# Reading a nanobody interface, replacement by replacement

The target is a multi-ubiquitin domain-containing protein from Bradyrhizobium, possibly a single domain of it. The site combines strands and loops, and the binder is a 119-residue nanobody.

Target sequence: MTSQAIEDTEKKPDDHGKDFVEVSIDGKPKSIHRGSYTLPDLKQALGVDASLDLDVIEKDGAFHTIGDNERTTVKEGEKFISHVKKGGSS

Starting nanobody: QVQLQESGGGLVQAGGSLRLSCAASGSTEGTILIGWYRQAPGKLRELVAAIFSNGGTIYADSVKGRFTISRDNAKNTVYLQMNSLKAEDTAVYYCNALGPGSSGLVQYWGQGTQVTVSS

The predicted pose of the binder on its target:
Amino acid sequence: MTSQAIEDTEKKPDDHGKDFVEVSIDGKPKSIHRGSYTLPDLKQALGVDASLDLDVIEKDGAFHTIGDNERTTVKEGEKFISHVKKGGSS
Amino acid sequence: QVQLQESGGGLVQAGGSLRLSCAASGSTEGTILIGWYRQAPGKLRELVAAIFSNGGTIYADSVKGRFTISRDNAKNTVYLQMNSLKAEDTAVYYCNALGPGSSGLVQYWGQGTQVTVSS
């Protein structure tokens, strides 16, 4: 859950290490908080520049480009790829 | 555009080893990863291993500890060292590269090489 979770409740975990999972970004391991992310928050957590697209690799090896309004549930072992977008603003 | 040429497939006894090679040529700049997929008859294609331009690697759980992907940048060649082979590893192995194309990210494929593990 995002830092805005205080709007739902003041619940905070007493333990902190169990809320983090290991994922992969561009073939490198990264530890991030598990849970649901907007795309901008996910890029920030993974250290991916906002101008890049982000894909998640499916079990069968297919690449799914995460949409601008798509939420992603991050769990242990997810594999992400960053790449340049087609086109741009100018 | 990227062209991929695989080699190194064949017949091997269970417990044996085999090394696949994938030579990349053409416009390889901007390639994000090169890796290996496999497909056995009647099964879905699956990712086996990949190596990123930054040196990062990923492996399918079924091959971790047995297979190793590596790159020789001087030859633009990626290798898959396959050790402790099992009958379940029998498949056509395809080299794959992921890189930019005219409409976003594009996968480039080799023609495939057969690996057969006899039990």

All structures and outcomes here are computed, and none has been checked by experiment. Numbering is sequential along each chain, not an antibody scheme. Residues are the binder's unless called the target's, and CDR1–3 are its binding loops. Each step modifies the incumbent, the best design so far, and only improvements carry forward.

## Step 1

Q: Gly56 in CDR2 grazes target Asp26, Gly27 and Lys28. Is the Gly56→Val variant expected to keep, gain or lose binding?

A: It is expected to lose a great deal. No reliable pose emerges, perhaps because this loop needs glycine's backbone freedom.

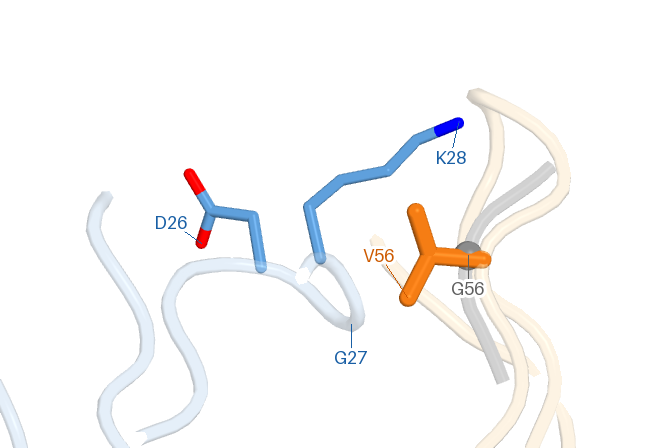
Gly56→Val overlaid on the incumbent's pose, with the old residue gray, the new one orange and target Asp26, Gly27 and Lys28 blue. Dashes in these pictures mark polar contacts in a single prediction; the text goes by what most predictions agree on, which may be fewer bonds.

## Step 2

Q: Gly56 skims target Asp26–Lys28, and Ser103 in CDR3 brushes target Lys86. Does Gly56→Ser + Ser103→Gln make the binder stickier?

A: No, it is predicted to be less sticky. Ser56 rests against target Gly27, while Gln103 finds no lasting partner. The hydrogen bonds from Asn54 and Thr57 to the target backbone vanish, as does Ile58's contact with target Lys79, suggesting that CDR2 shifts.

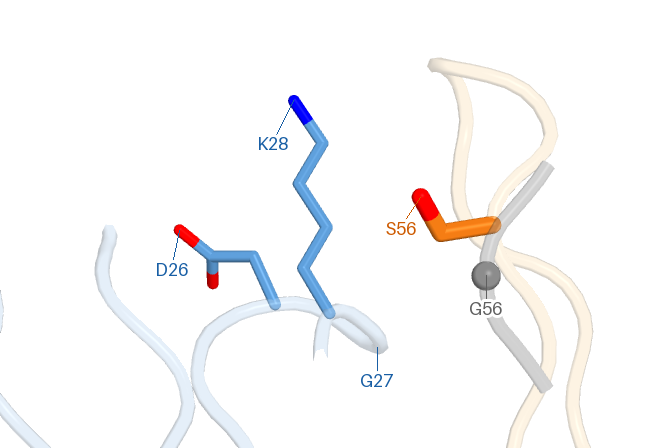
Gly56→Ser beside target Asp26, Gly27 and Lys28.

## Step 3

Q: Asn54 in CDR2 hydrogen-bonds to the backbone of target Asp26. Does Asn54→Leu strengthen the binder's hold?

A: No, predicted binding weakens, and the pose becomes uncertain. Leucine is similar in size but lacks the amide that probably makes this bond.

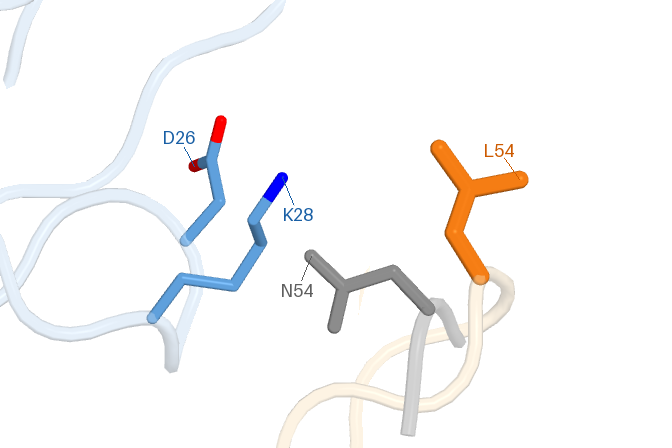
Asn54→Leu near target Asp26 and Lys28.

## Step 4

Q: Would Asn54→Lys, at the same bond to target Asp26, make binding worse or better?

A: Worse, by prediction, with no dependable pose. Lysine can donate hydrogen bonds but may be too long and flexible for this one.

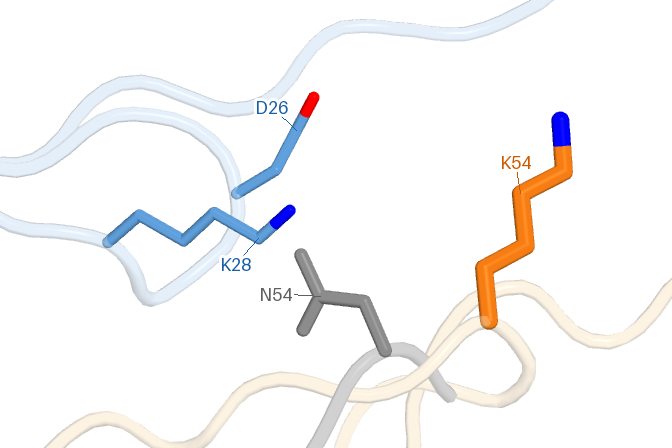
Asn54→Lys near target Asp26 and Lys28.

## Step 5

Q: Ile32 in CDR1 lies against target His83, while Ser53 in CDR2 has no regular target contact. Should Ile32→Leu + Ser53→Arg keep, gain or lose binding?

A: Predicted binding is about the same, so the incumbent stays. Leu32 only brushes target Ser82 and His83, and Arg53 finds no stable partner. Close packing at position 32 seems dispensable.

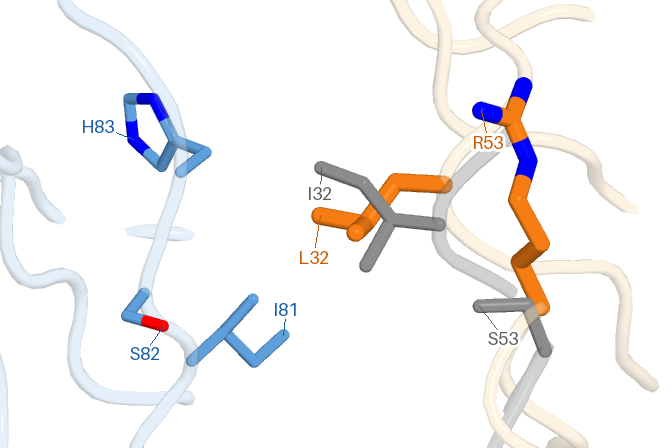
Ile32→Leu + Ser53→Arg with target Ile81, Ser82 and His83.

## Step 6

Q: Phe52 in CDR2 sits against target Asp26, Gly27 and Ile81. Does Phe52→Tyr make the binder stickier?

A: No, it is modelled as far less sticky and cannot be placed reliably. The added hydroxyl may lack room, or be buried without a hydrogen-bond partner.

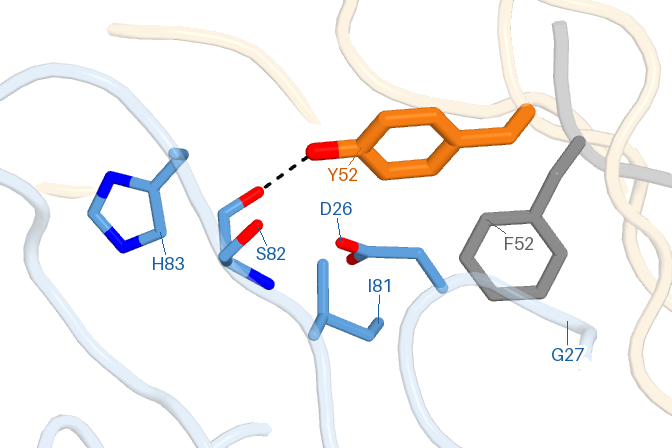
Phe52→Tyr among target Asp26, Gly27 and Ile81–His83.

## Step 7

Q: Asn54 bonds to target Asp26, and Gln107 in CDR3 leans on target Phe63. Does Asn54→Tyr + Gln107→Lys tighten the hold?

A: No, computed binding is much weaker, with no clear pose. Losing the Asn54 amide is a plausible cause, though lysine may contribute.

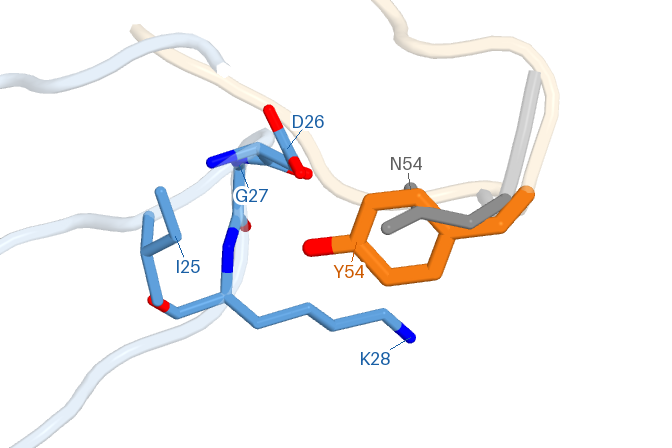
Asn54→Tyr overlaid on the incumbent's pose, beside target Ile25–Lys28.

## Step 8

Q: Gly104 in CDR3 grazes target Lys86, and Gln107 meets target Phe63. Hypothetically, would Gly104→Arg + Gln107→Asn make binding worse or better?

A: Worse, as modelled, and the placement is unsure. Arginine might repel target Lys86 or restrict the loop, but neither replacement is tested alone.

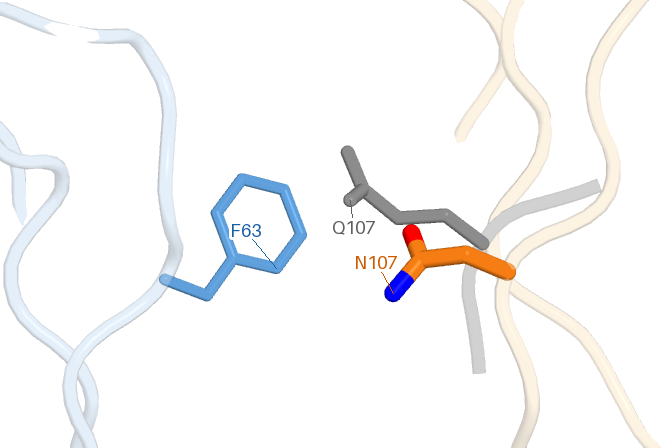
Gln107→Asn beside target Phe63.

## Step 9

Q: Ile32 contacts target His83, and Gly56 skims target Asp26–Lys28. Is Ile32→Pro + Gly56→Pro likely to keep, gain or lose binding?

A: A large loss is predicted, without a trustworthy pose. Proline constrains the backbone and removes its NH, which could distort either loop.

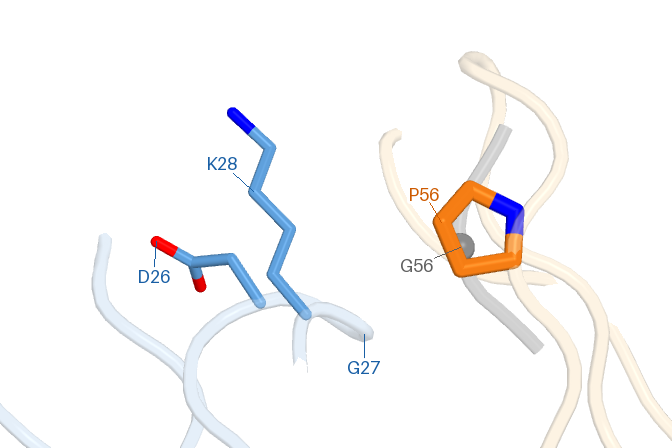
Gly56→Pro beside target Asp26, Gly27 and Lys28.

## Step 10

Q: Gln107 rests on target Phe63. Does Gln107→Ser make the binder stickier?

A: No, it is predicted to be about equally sticky, and the incumbent stays. The shorter serine has no persistent target contact, so glutamine's packing apparently adds little.

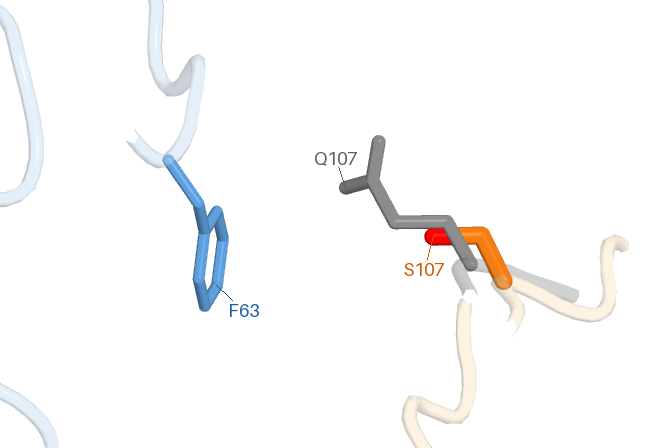
Gln107→Ser beside target Phe63.

## Step 11

Q: Gly56 lightly touches target Asp26–Lys28. Does Gly56→Leu strengthen the hold?

A: No, modelled binding weakens and the pose is unresolved. Leucine costs less than the smaller valine, so backbone shape may matter alongside bulk.

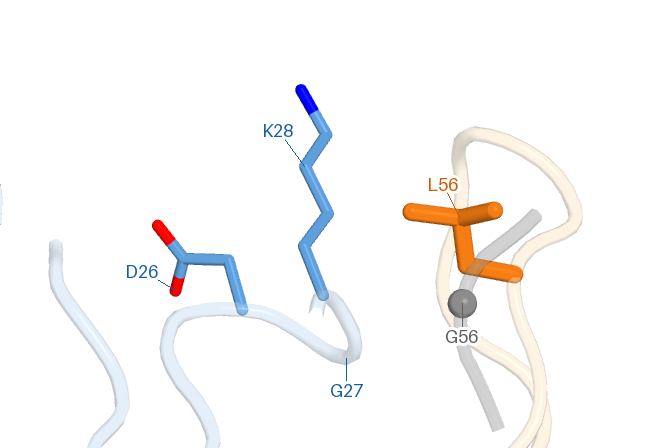
Gly56→Leu beside target Asp26, Gly27 and Lys28.

## Step 12

Q: In CDR2, Gly56 skims target Asp26–Lys28 and Tyr59 grazes target Lys79. Would Gly56→Ala + Tyr59→Gly make binding worse or better?

A: Worse, by computation. Ala56 brushes only target Asp26, Gly59 still grazes target Lys79, and Thr57 loses its backbone hydrogen bond to target Gly27. Either the added methyl or the more flexible Gly59 could unsettle CDR2.

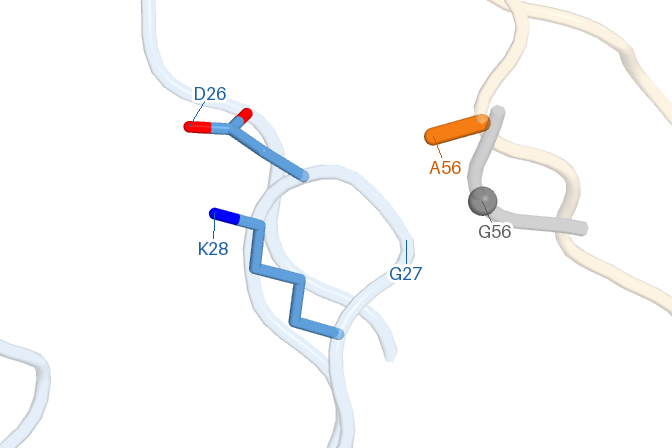
Gly56→Ala beside target Asp26, Gly27 and Lys28.

## Step 13

Q: Asn54 bonds to target Asp26. Should Asn54→Arg keep, gain or lose binding?

A: It is expected to lose heavily, with no convincing pose. Arginine seems a natural partner for aspartate, but the original bond goes to the backbone, where geometry probably outweighs charge.

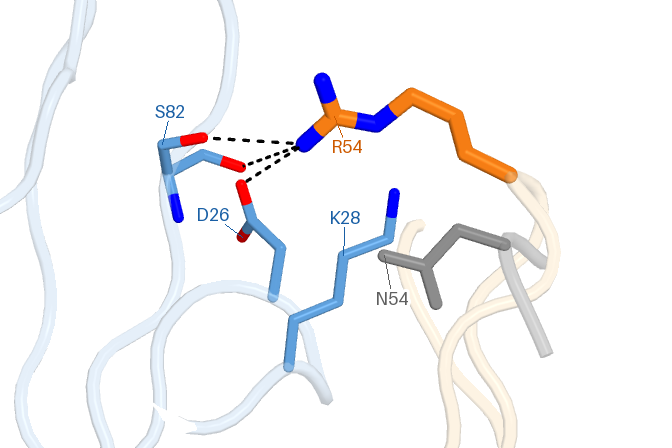
Asn54→Arg near target Asp26, Lys28 and Ser82.

## Step 14

Q: Tyr59 just reaches target Lys79. Does Tyr59→Asn make the binder stickier?

A: No, it is about equally sticky as modelled, so the incumbent remains. Asn59 keeps the same faint contact, suggesting that the ring is unnecessary.

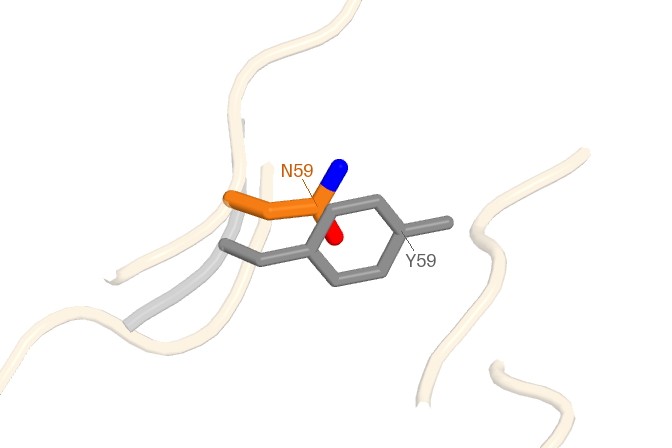
Tyr59→Asn, with no target residue close enough to draw.

## Step 15

Q: Phe52 lies against target Asp26, Gly27 and Ile81, and Asn54 bonds to target Asp26. Does Phe52→Arg + Asn54→Glu strengthen the hold?

A: No, predicted binding falls sharply, and no firm pose appears. Both the lost ring and the new negative charge near target Asp26 could hurt.

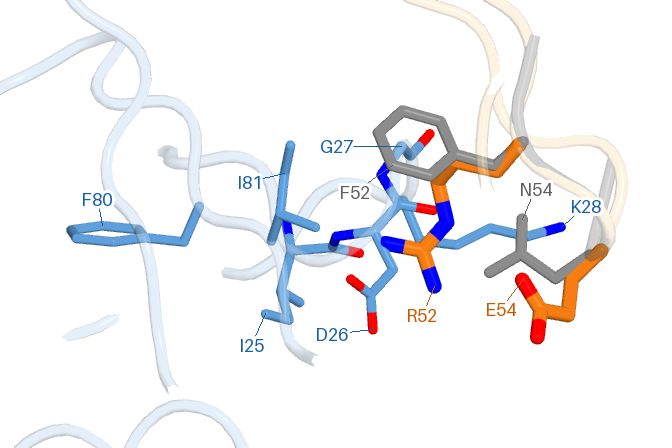
Phe52→Arg + Asn54→Glu overlaid on the incumbent's pose, with target Ile25–Lys28, Phe80 and Ile81.

## Step 16

Q: Leu98 in CDR3 presses against target Phe63 and Ile81. Would Leu98→Gly make binding worse or better?

A: Better, by prediction, and this variant becomes the incumbent. Gly98 has no lasting target contact, but Pro100 now meets target Val84, and Leu105 gains target Asp55 and Phe63. Removing the side chain may let CDR3 settle differently, with Leu105 taking over the hydrophobic patch.

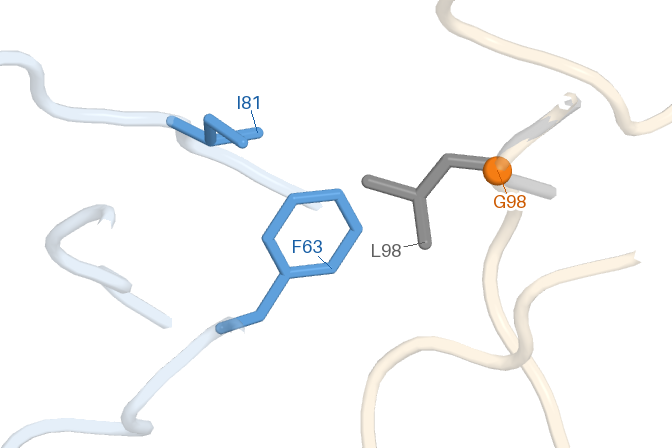
Leu98→Gly beside target Phe63 and Ile81.

## Step 17

Q: With Gly98 in place, Leu33 in CDR1 contacts target Phe63, and Leu105 nestles among target Asp55, Phe63, Ile81 and His83. Is Leu33→Val + Leu105→Tyr expected to keep, gain or lose binding?

A: A large loss is expected. Val33 still meets target Phe63, while Tyr105 retains only target Phe63 and His83. The flat ring may fit less well than leucine, although the shorter Val33 could share the blame.

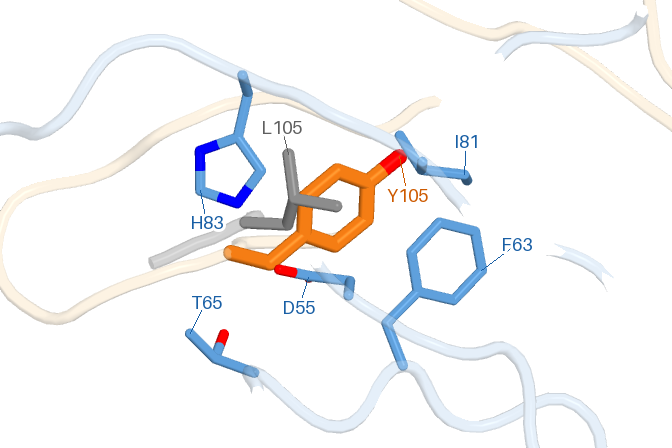
Leu105→Tyr among target Asp55, Phe63, Thr65, Ile81 and His83.

## Step 18

Q: Asn54 still bonds to the backbone of target Asp26. Does Asn54→Trp make the binder stickier?

A: No, it is predicted to be far less sticky, with no settled pose. The bulky indole presumably cannot reproduce the small amide's bond.

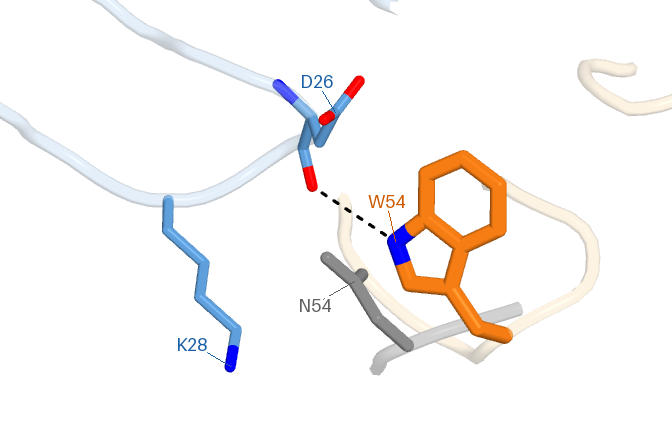
Asn54→Trp near target Asp26 and Lys28.

## Step 19

Q: Ile32 now only skims target Ile81, Ser82 and His83, and Gly101 in CDR3 brushes target Lys86. Does Ile32→Val + Gly101→Ser strengthen the hold?

A: Yes, predicted binding strengthens, and both replacements enter the incumbent. The same light contacts persist, so they do not explain the gain, and neither replacement can be credited alone.

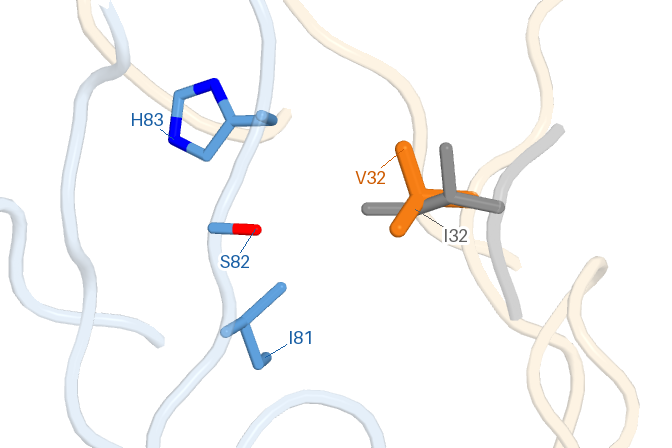
Ile32→Val beside target Ile81, Ser82 and His83.

## What this target wants

The best design carries Ile32→Val + Leu98→Gly + Gly101→Ser. It is predicted to bind far better than the starting nanobody, with moderate confidence in its interface.

Final nanobody: QVQLQESGGGLVQAGGSLRLSCAASGSTEGTVLIGWYRQAPGKLRELVAAIFSNGGTIYADSVKGRFTISRDNAKNTVYLQMNSLKAEDTAVYYCNAGGPSSSGLVQYWGQGTQVTVSS

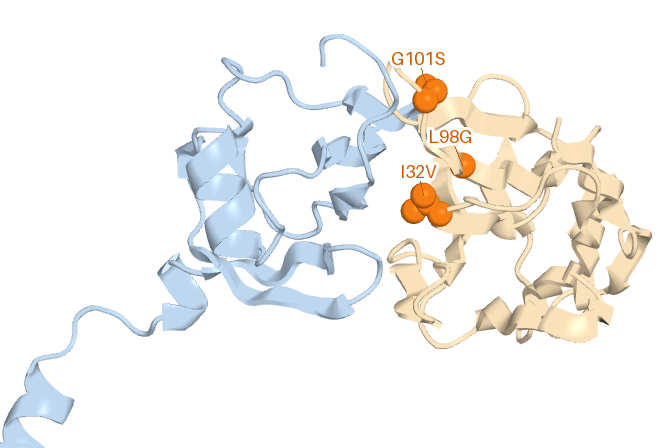
The final complex, with the target pale blue, the binder pale orange and side chains that differ from the start as orange spheres.

At target Asp26 and Gly27, the predictions favor an undisturbed CDR2: a plain phenyl ring at Phe52, a short amide at Asn54, glycine at position 56 and the backbone hydrogen bond from Thr57. Around target Phe63 and Ile81, they favor aliphatic packing by Leu33 and Leu105, with Gly98 apparently making room.

Tyr37 hydrogen-bonds to the backbone of target Gly61, Leu47 and Ile58 lie against target Lys79, and Pro100 ends up against target Lys86, but these binder positions are untested. Tyr59 and Gln107 each tolerate a smaller polar residue in the starting design.

The predictions argue against a hydroxyl on Phe52, hydrophobic, bulky or charged substitutes for Asn54, a side chain at position 56, and the pairing Leu33→Val + Leu105→Tyr.